Student: The target is a DUF1893 domain-containing protein from Eubacteriales.

Target sequence: MDLLEQAKKALEAEGVTFAAVSSCGEKKTSQKKGIAPMMEILAECPDFLQGAAVADQVIGKAAAFLLRKGGAKYLYAKIISEHALETLQNSGIAVSYGTKVPYIINRNKDGMCPMEQTVLSVTDVEEAYGKLQEKLRELSGRN

Starting minibinder: GLKIKVEIYEYEYDGTKILAISIDIGDTRFVLFIMFDEDGNFFILLLYRKNDKLRKLFSLKKKN

Co-folded model of the target and the binder:
């Protein structure tokens, strides 16, 4: 079973929102929503995503930047935003998806996801990562 | 000329059924979201984007 098929199969488990299989076959899964799984991996094991396959329930532009920063090679997204597809264009990441959507909506369904708003006009991966780190600190209640 | 593009998206995520309608008129985009969660709550959201600036024009929540 190739790396992407392993990640997609891991995504099938109840409650799993994120699965990654490293180039050497090590697997990481999470039930956390949004960009938290990849932010944690990039902070704790920055090389894990290099050459990895990732499967995720929802990929927006913020997550797309993190895939690029980590050096991921394969992506399957059950739901992917148009902005994420643009961000991944010409990145060298092989992208597959179930459903394309125009925006990722926040949990209250009254606006755009705050991480998506944060990177909406960003084009540089390192700028995006820095802004996302900053935004996460704000939302955690400590500034 | 002025280019007009309309797309319709139907999907489900996290127990919410979503119908989205995008209307692109030149460099301006409107997206209407109509959403129903598993509890029967109903949501409407209208987003507007021009010049890379995104605004919420309207939102409505009706509890079941």

The structures and binding effects discussed here all come from computation, not experiment.

Does p.Asp14Tyr + p.Leu54Val in the binder improve predicted binding?

Tutor: Yes, and this mutant becomes the incumbent. Binder loop residue 14 trades a salt bridge with target Lys33 for packing against Lys33, Gln57 and Val58. Binder Val54 keeps leucine's contacts with target Tyr103, Met112 and Leu120, adding a backbone hydrogen bond to Gln117. Binder Tyr13 also gains contacts, including a hydrogen bond to target Ile105's backbone. This comparison cannot divide the credit.

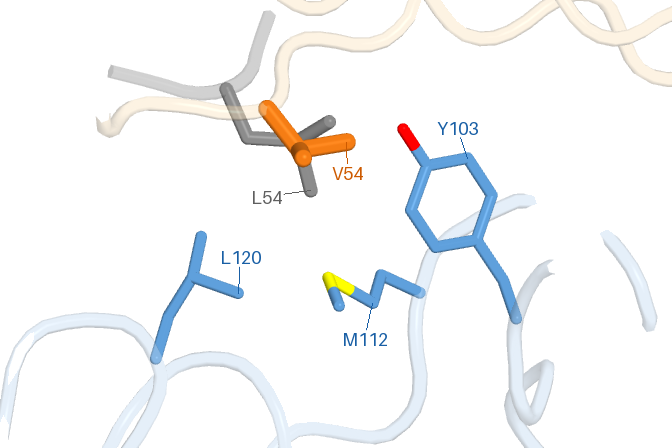
The p.Leu54Val site beside target Tyr103, Met112 and Leu120, with the old side chain gray, the new orange and target residues blue. Each close-up shows one of several predicted models, with close polar atoms joined by dashes; the text goes by what most predictions agree on, which may be fewer bonds.

Student: Would p.Tyr11Leu outcompete the incumbent?

Tutor: No, it is predicted to lose. On the binder's first strand, tyrosine lies against target Thr99 and Val101; leucine touches Ile79 and Val101 instead. The broad ring may cover this surface better.

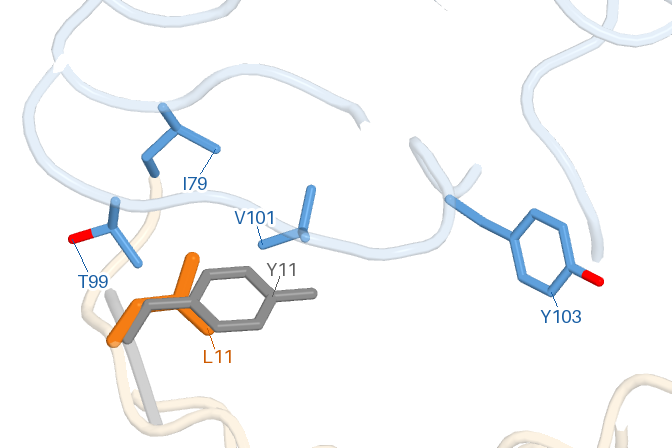
The p.Tyr11Leu site with target Ile79, Thr99, Val101 and Tyr103.

Student: Is p.Val31Thr predicted to bind more strongly?

Tutor: Yes, so it joins the incumbent. Threonine keeps valine's branched shape, well suited to the binder's third strand, and adds a hydroxyl. Both rest against target Pro102 and Tyr103, so the contacts leave the gain unexplained.

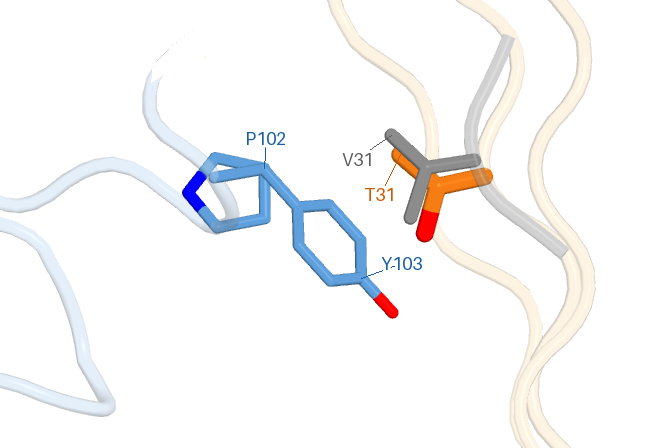
The p.Val31Thr site with target Pro102 and Tyr103.

Student: Does p.Phe33Gln improve binding?

Tutor: No, predicted binding worsens. On that same strand, phenylalanine covers target Pro102, Tyr103 and Ile105, while glutamine only grazes the latter two. A flexible amide is probably a poor substitute on this hydrophobic patch.

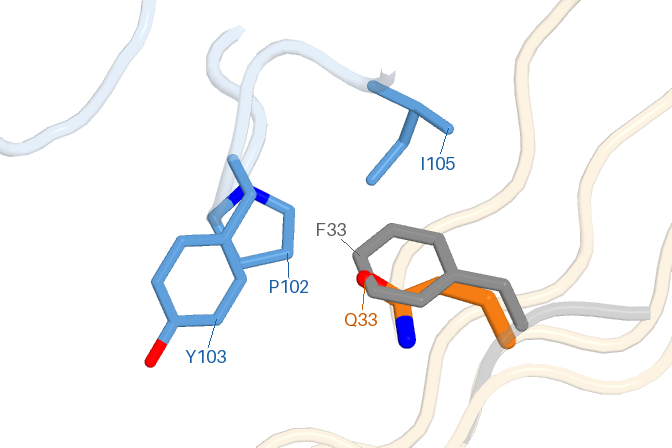
The p.Phe33Gln site with target Pro102, Tyr103 and Ile105.

Student: Would p.Tyr13Leu beat the incumbent?

Tutor: Plausibly not; the prediction has them evenly matched, so tyrosine stays. Binder Leu13 loses the hydrogen bond to target Ile105's backbone but keeps Val58 and picks up Ile79. The extra packing may compensate.

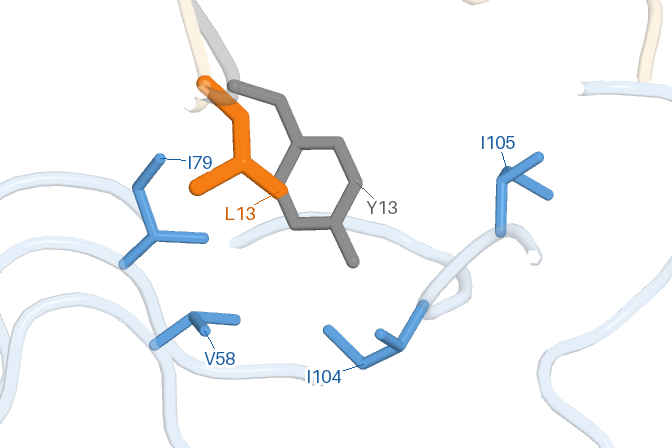
The p.Tyr13Leu site with target Val58, Ile79, Ile104 and Ile105.

Student: Is p.Leu47Lys expected to bind more tightly?

Tutor: No, far more weakly. Leucine on the binder's fourth strand meets target Tyr103. Lysine keeps that contact and reaches Met112, but placing a charge among these largely nonpolar neighbours is probably costly.

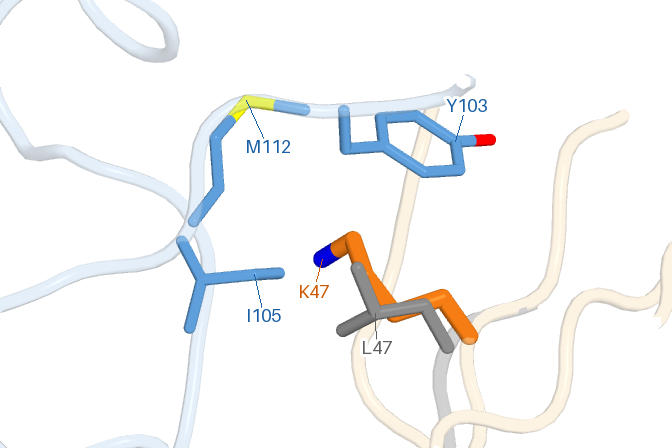
The p.Leu47Lys site with target Tyr103, Ile105 and Met112.

Student: Does p.Tyr14Asp + p.Phe33Gln help binding?

Tutor: No, predicted binding is much worse. Binder Asp14 regains its salt bridge to target Lys33 but gives up the ring's packing, Gln33 makes only glancing contact, and Tyr13 loses its hydrogen bond. The drop exceeds that from p.Phe33Gln alone, suggesting that Tyr14 is worth more than the salt bridge.

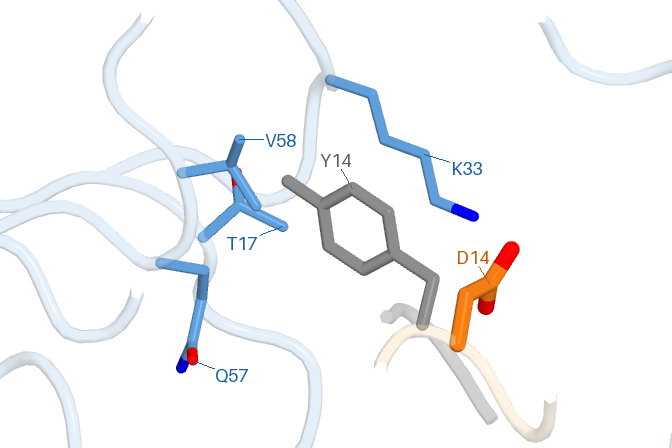
The p.Tyr14Asp site with target Thr17, Lys33, Gln57 and Val58.

Student: Would p.Leu45His outcompete the incumbent?

Tutor: No, it is predicted to lose heavily. Leucine on the binder's fourth strand nestles against target Ile105, Asp110 and Gly111. Histidine keeps Asp110 and hydrogen-bonds to Lys109's backbone, which apparently cannot repay the lost nonpolar packing.

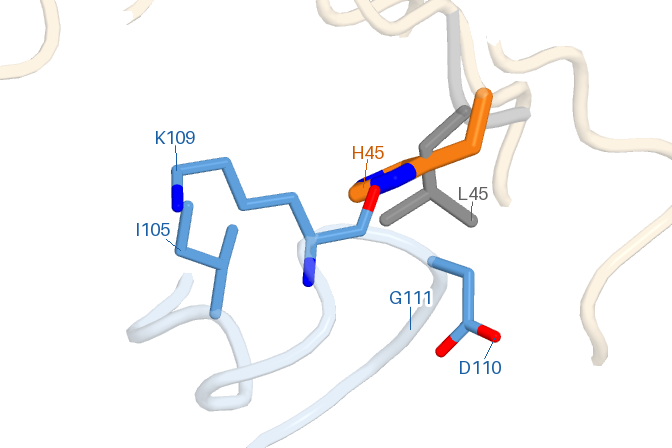
The p.Leu45His site with target Ile105, Lys109, Asp110 and Gly111.

Student: Is p.Gly26Asn + p.Phe33Gln predicted to bind more strongly?

Tutor: No, more weakly. Binder loop residue 26 has no consistent target contact in either form, and Gln33 again just brushes target Tyr103 and Ile105. Losing the phenylalanine could account for the whole drop.

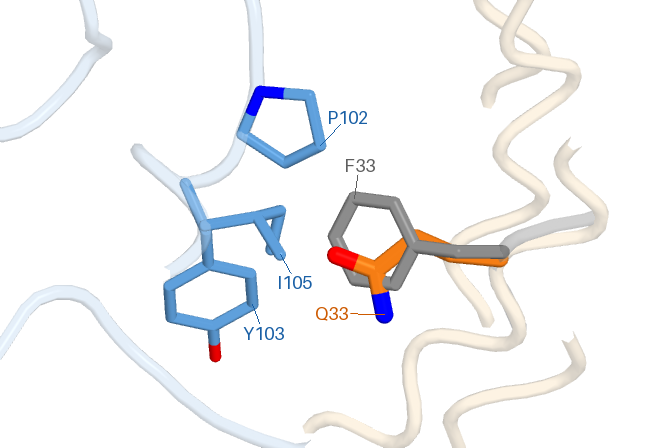
The p.Phe33Gln site with target Pro102, Tyr103 and Ile105.

Student: Does p.Thr16Ile improve binding?

Tutor: No, it is roughly neutral in the prediction, and threonine stays. Either branched side chain on the binder's second strand leans on target Lys109, so the hydroxyl seems dispensable.

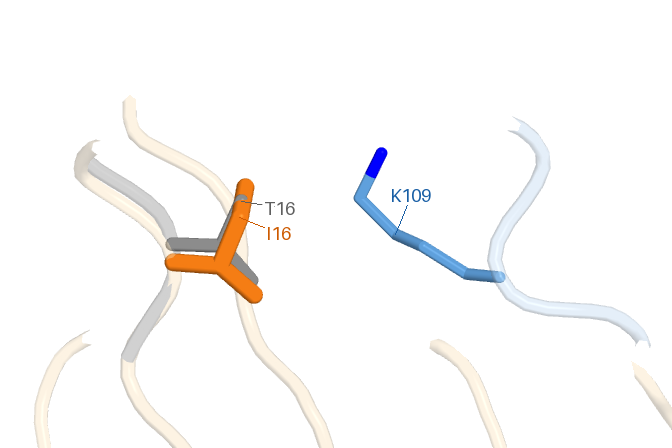
The p.Thr16Ile site with target Lys109.

Student: Would p.Glu7Lys + p.Asp52Gly beat the incumbent?

Tutor: Plausibly not; they are modelled as level, so neither replacement is kept. Binder Lys7 turns a like-charge encounter with target Glu82 into a salt bridge, while loop residue 52 only skims the target near Leu120 either way. Water may screen the charges, or the replacements may offset each other.

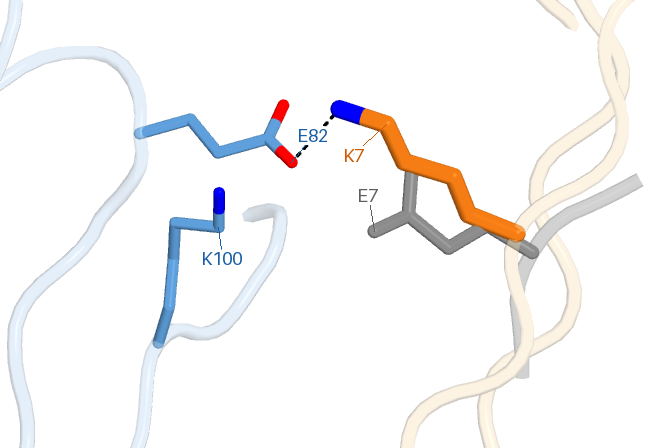
The p.Glu7Lys site with target Glu82 and Lys100.

Student: Is p.Tyr14Trp predicted to bind more strongly?

Tutor: No, it appears comparable, and tyrosine remains. Tryptophan keeps target Lys33, Gln57 and Val58 and extends to Thr17. The smaller ring may already supply the useful packing.

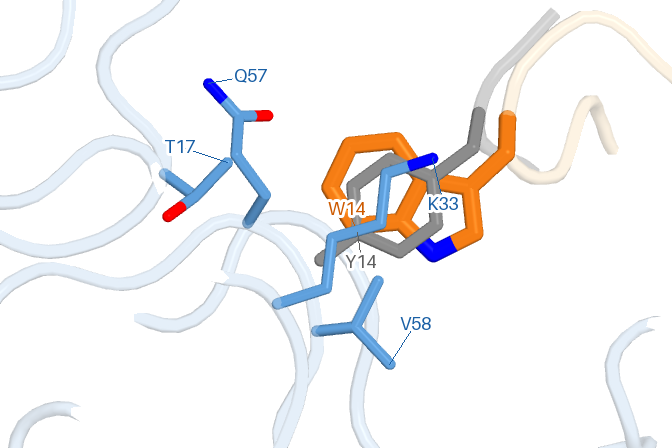
The p.Tyr14Trp site with target Thr17, Lys33, Gln57 and Val58.

Student: Does p.Tyr14Asp + p.Thr31Val improve binding?

Tutor: No, predicted binding falls. Binder Asp14 again swaps ring packing for a salt bridge with target Lys33, and binder Tyr13 loses its hydrogen bond. Binder Val31 keeps threonine's contacts. Both replacements undo parts of earlier gains, so each probably contributes.

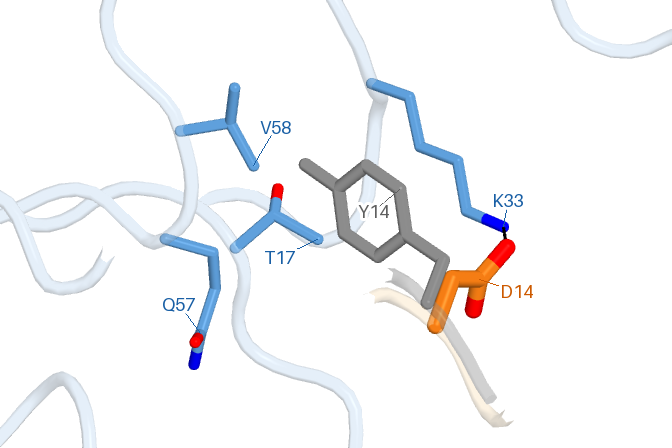
The p.Tyr14Asp site with target Thr17, Lys33, Gln57 and Val58.

Student: Would p.Ser22Val + p.Arg49Met outcompete the incumbent?

Tutor: No, it is expected to lose by a wide margin. Both positions go from glancing contact to packing, binder Val22 against target Pro102 and binder Met49 against target Tyr103. Yet binder Ala20, Thr31 and Phe33 all lose Pro102, suggesting a disturbed fit.

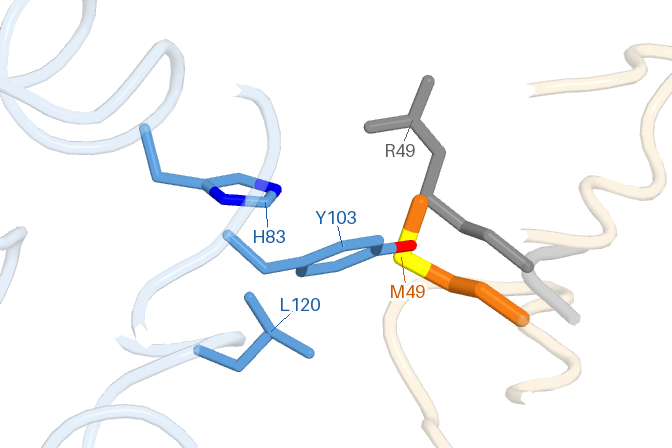
The p.Arg49Met site with target His83, Tyr103 and Leu120.

Student: Is p.Glu7Asn + p.Leu47Pro predicted to bind more tightly?

Tutor: No, more weakly. Binder Asn7 removes the like charge near target Glu82 but forms no lasting contact. Binder Pro47 still touches target Tyr103, though proline lacks the backbone NH used in strand pairing. That makes it the likelier cause, although these replacements are not separated.

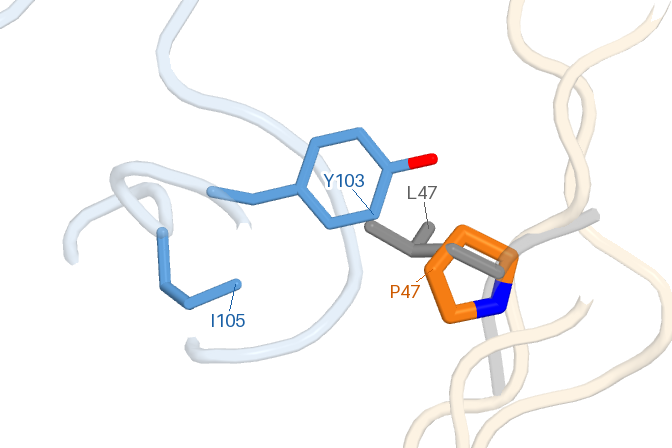
The p.Leu47Pro site with target Tyr103 and Ile105.

Student: Does p.Ser22Val alone improve binding?

Tutor: No, it worsens predicted binding. Valine on the binder's second strand presses on target Pro102, which serine only grazes, and binder Ala20, Thr31 and Phe33 again lose that proline. The added bulk may wedge them away. The larger drop with p.Arg49Met suggests methionine carries its own cost.

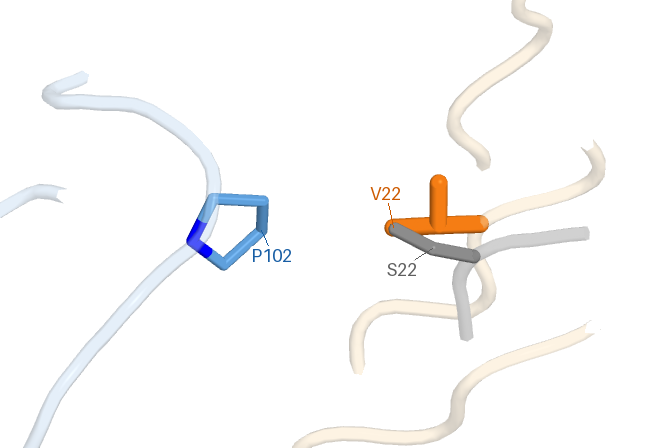
The p.Ser22Val site with target Pro102.

Student: Would p.Tyr14Phe + p.Ala20Glu beat the incumbent?

Tutor: No, it is predicted to fall far behind. Binder Phe14 preserves tyrosine's contacts, whereas Glu20 puts a long, charged side chain against target Pro102. Binder Thr31 loses that proline, and binder Tyr9 loses target Val101 and its hydrogen bond to Glu82. Glutamate is the likelier cause, though neither replacement is seen alone.

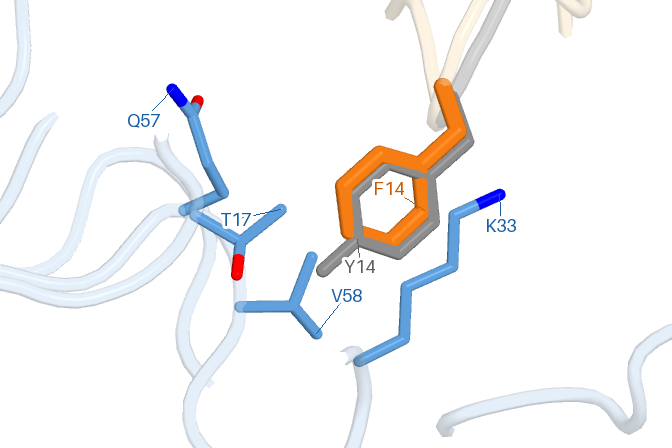
The p.Tyr14Phe site with target Thr17, Lys33, Gln57 and Val58.

Student: Is p.Arg49Trp predicted to bind more strongly?

Tutor: No, more weakly. Arginine on the binder's fourth strand only skims target His83 and Tyr103, and tryptophan does likewise with Tyr103 and Leu120. These contacts say little about why; as with methionine, a hydrophobic side chain may suit this edge poorly.

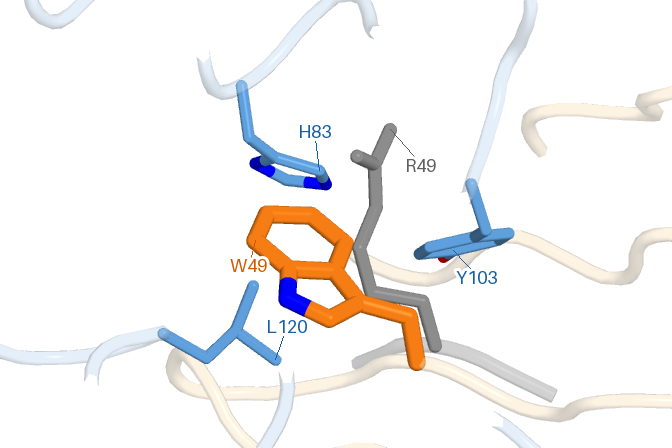
The p.Arg49Trp site with target His83, Tyr103 and Leu120.

Student: Which design is best overall?

Tutor: The incumbent carrying p.Asp14Tyr + p.Val31Thr + p.Leu54Val. It is predicted to bind better than the starting design, with a confidently modelled interface.

Final sequence: GLKIKVEIYEYEYYGTKILAISIDIGDTRFTLFIMFDEDGNFFILLLYRKNDKVRKLFSLKKKN

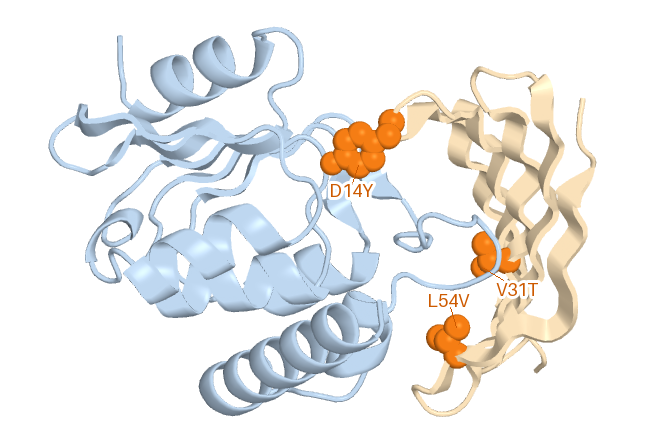
The final complex, with the target pale blue, the binder pale orange and side chains differing from the start as orange spheres.

Student: What does this target want from a binder?

Tutor: The predictions favor a sheet that fits closely over the target's loop from Pro102 to Met112. Binder Phe33, Leu45 and Leu47 supply hydrophobic packing around target Tyr103 and Ile105, with Thr31 and Val54 alongside on the binder. Small residues at binder positions 20 and 22 appear to leave room for target Pro102.

Around that centre, they favor binder Tyr11 on target Val101, tyrosine or tryptophan at binder position 14 against target Lys33, Gln57 and Val58, and arginine at binder position 49. Binder Tyr9 and Arg29 engage target Glu82, though their importance is untested. Binder position 13 tolerates leucine, and 16 tolerates isoleucine.

The predictions argue against glutamine at binder position 33, histidine at 45, lysine and probably proline at 47, and crowding target Pro102. A new salt bridge or hydrogen bond is no guarantee of improvement, especially when it costs existing packing.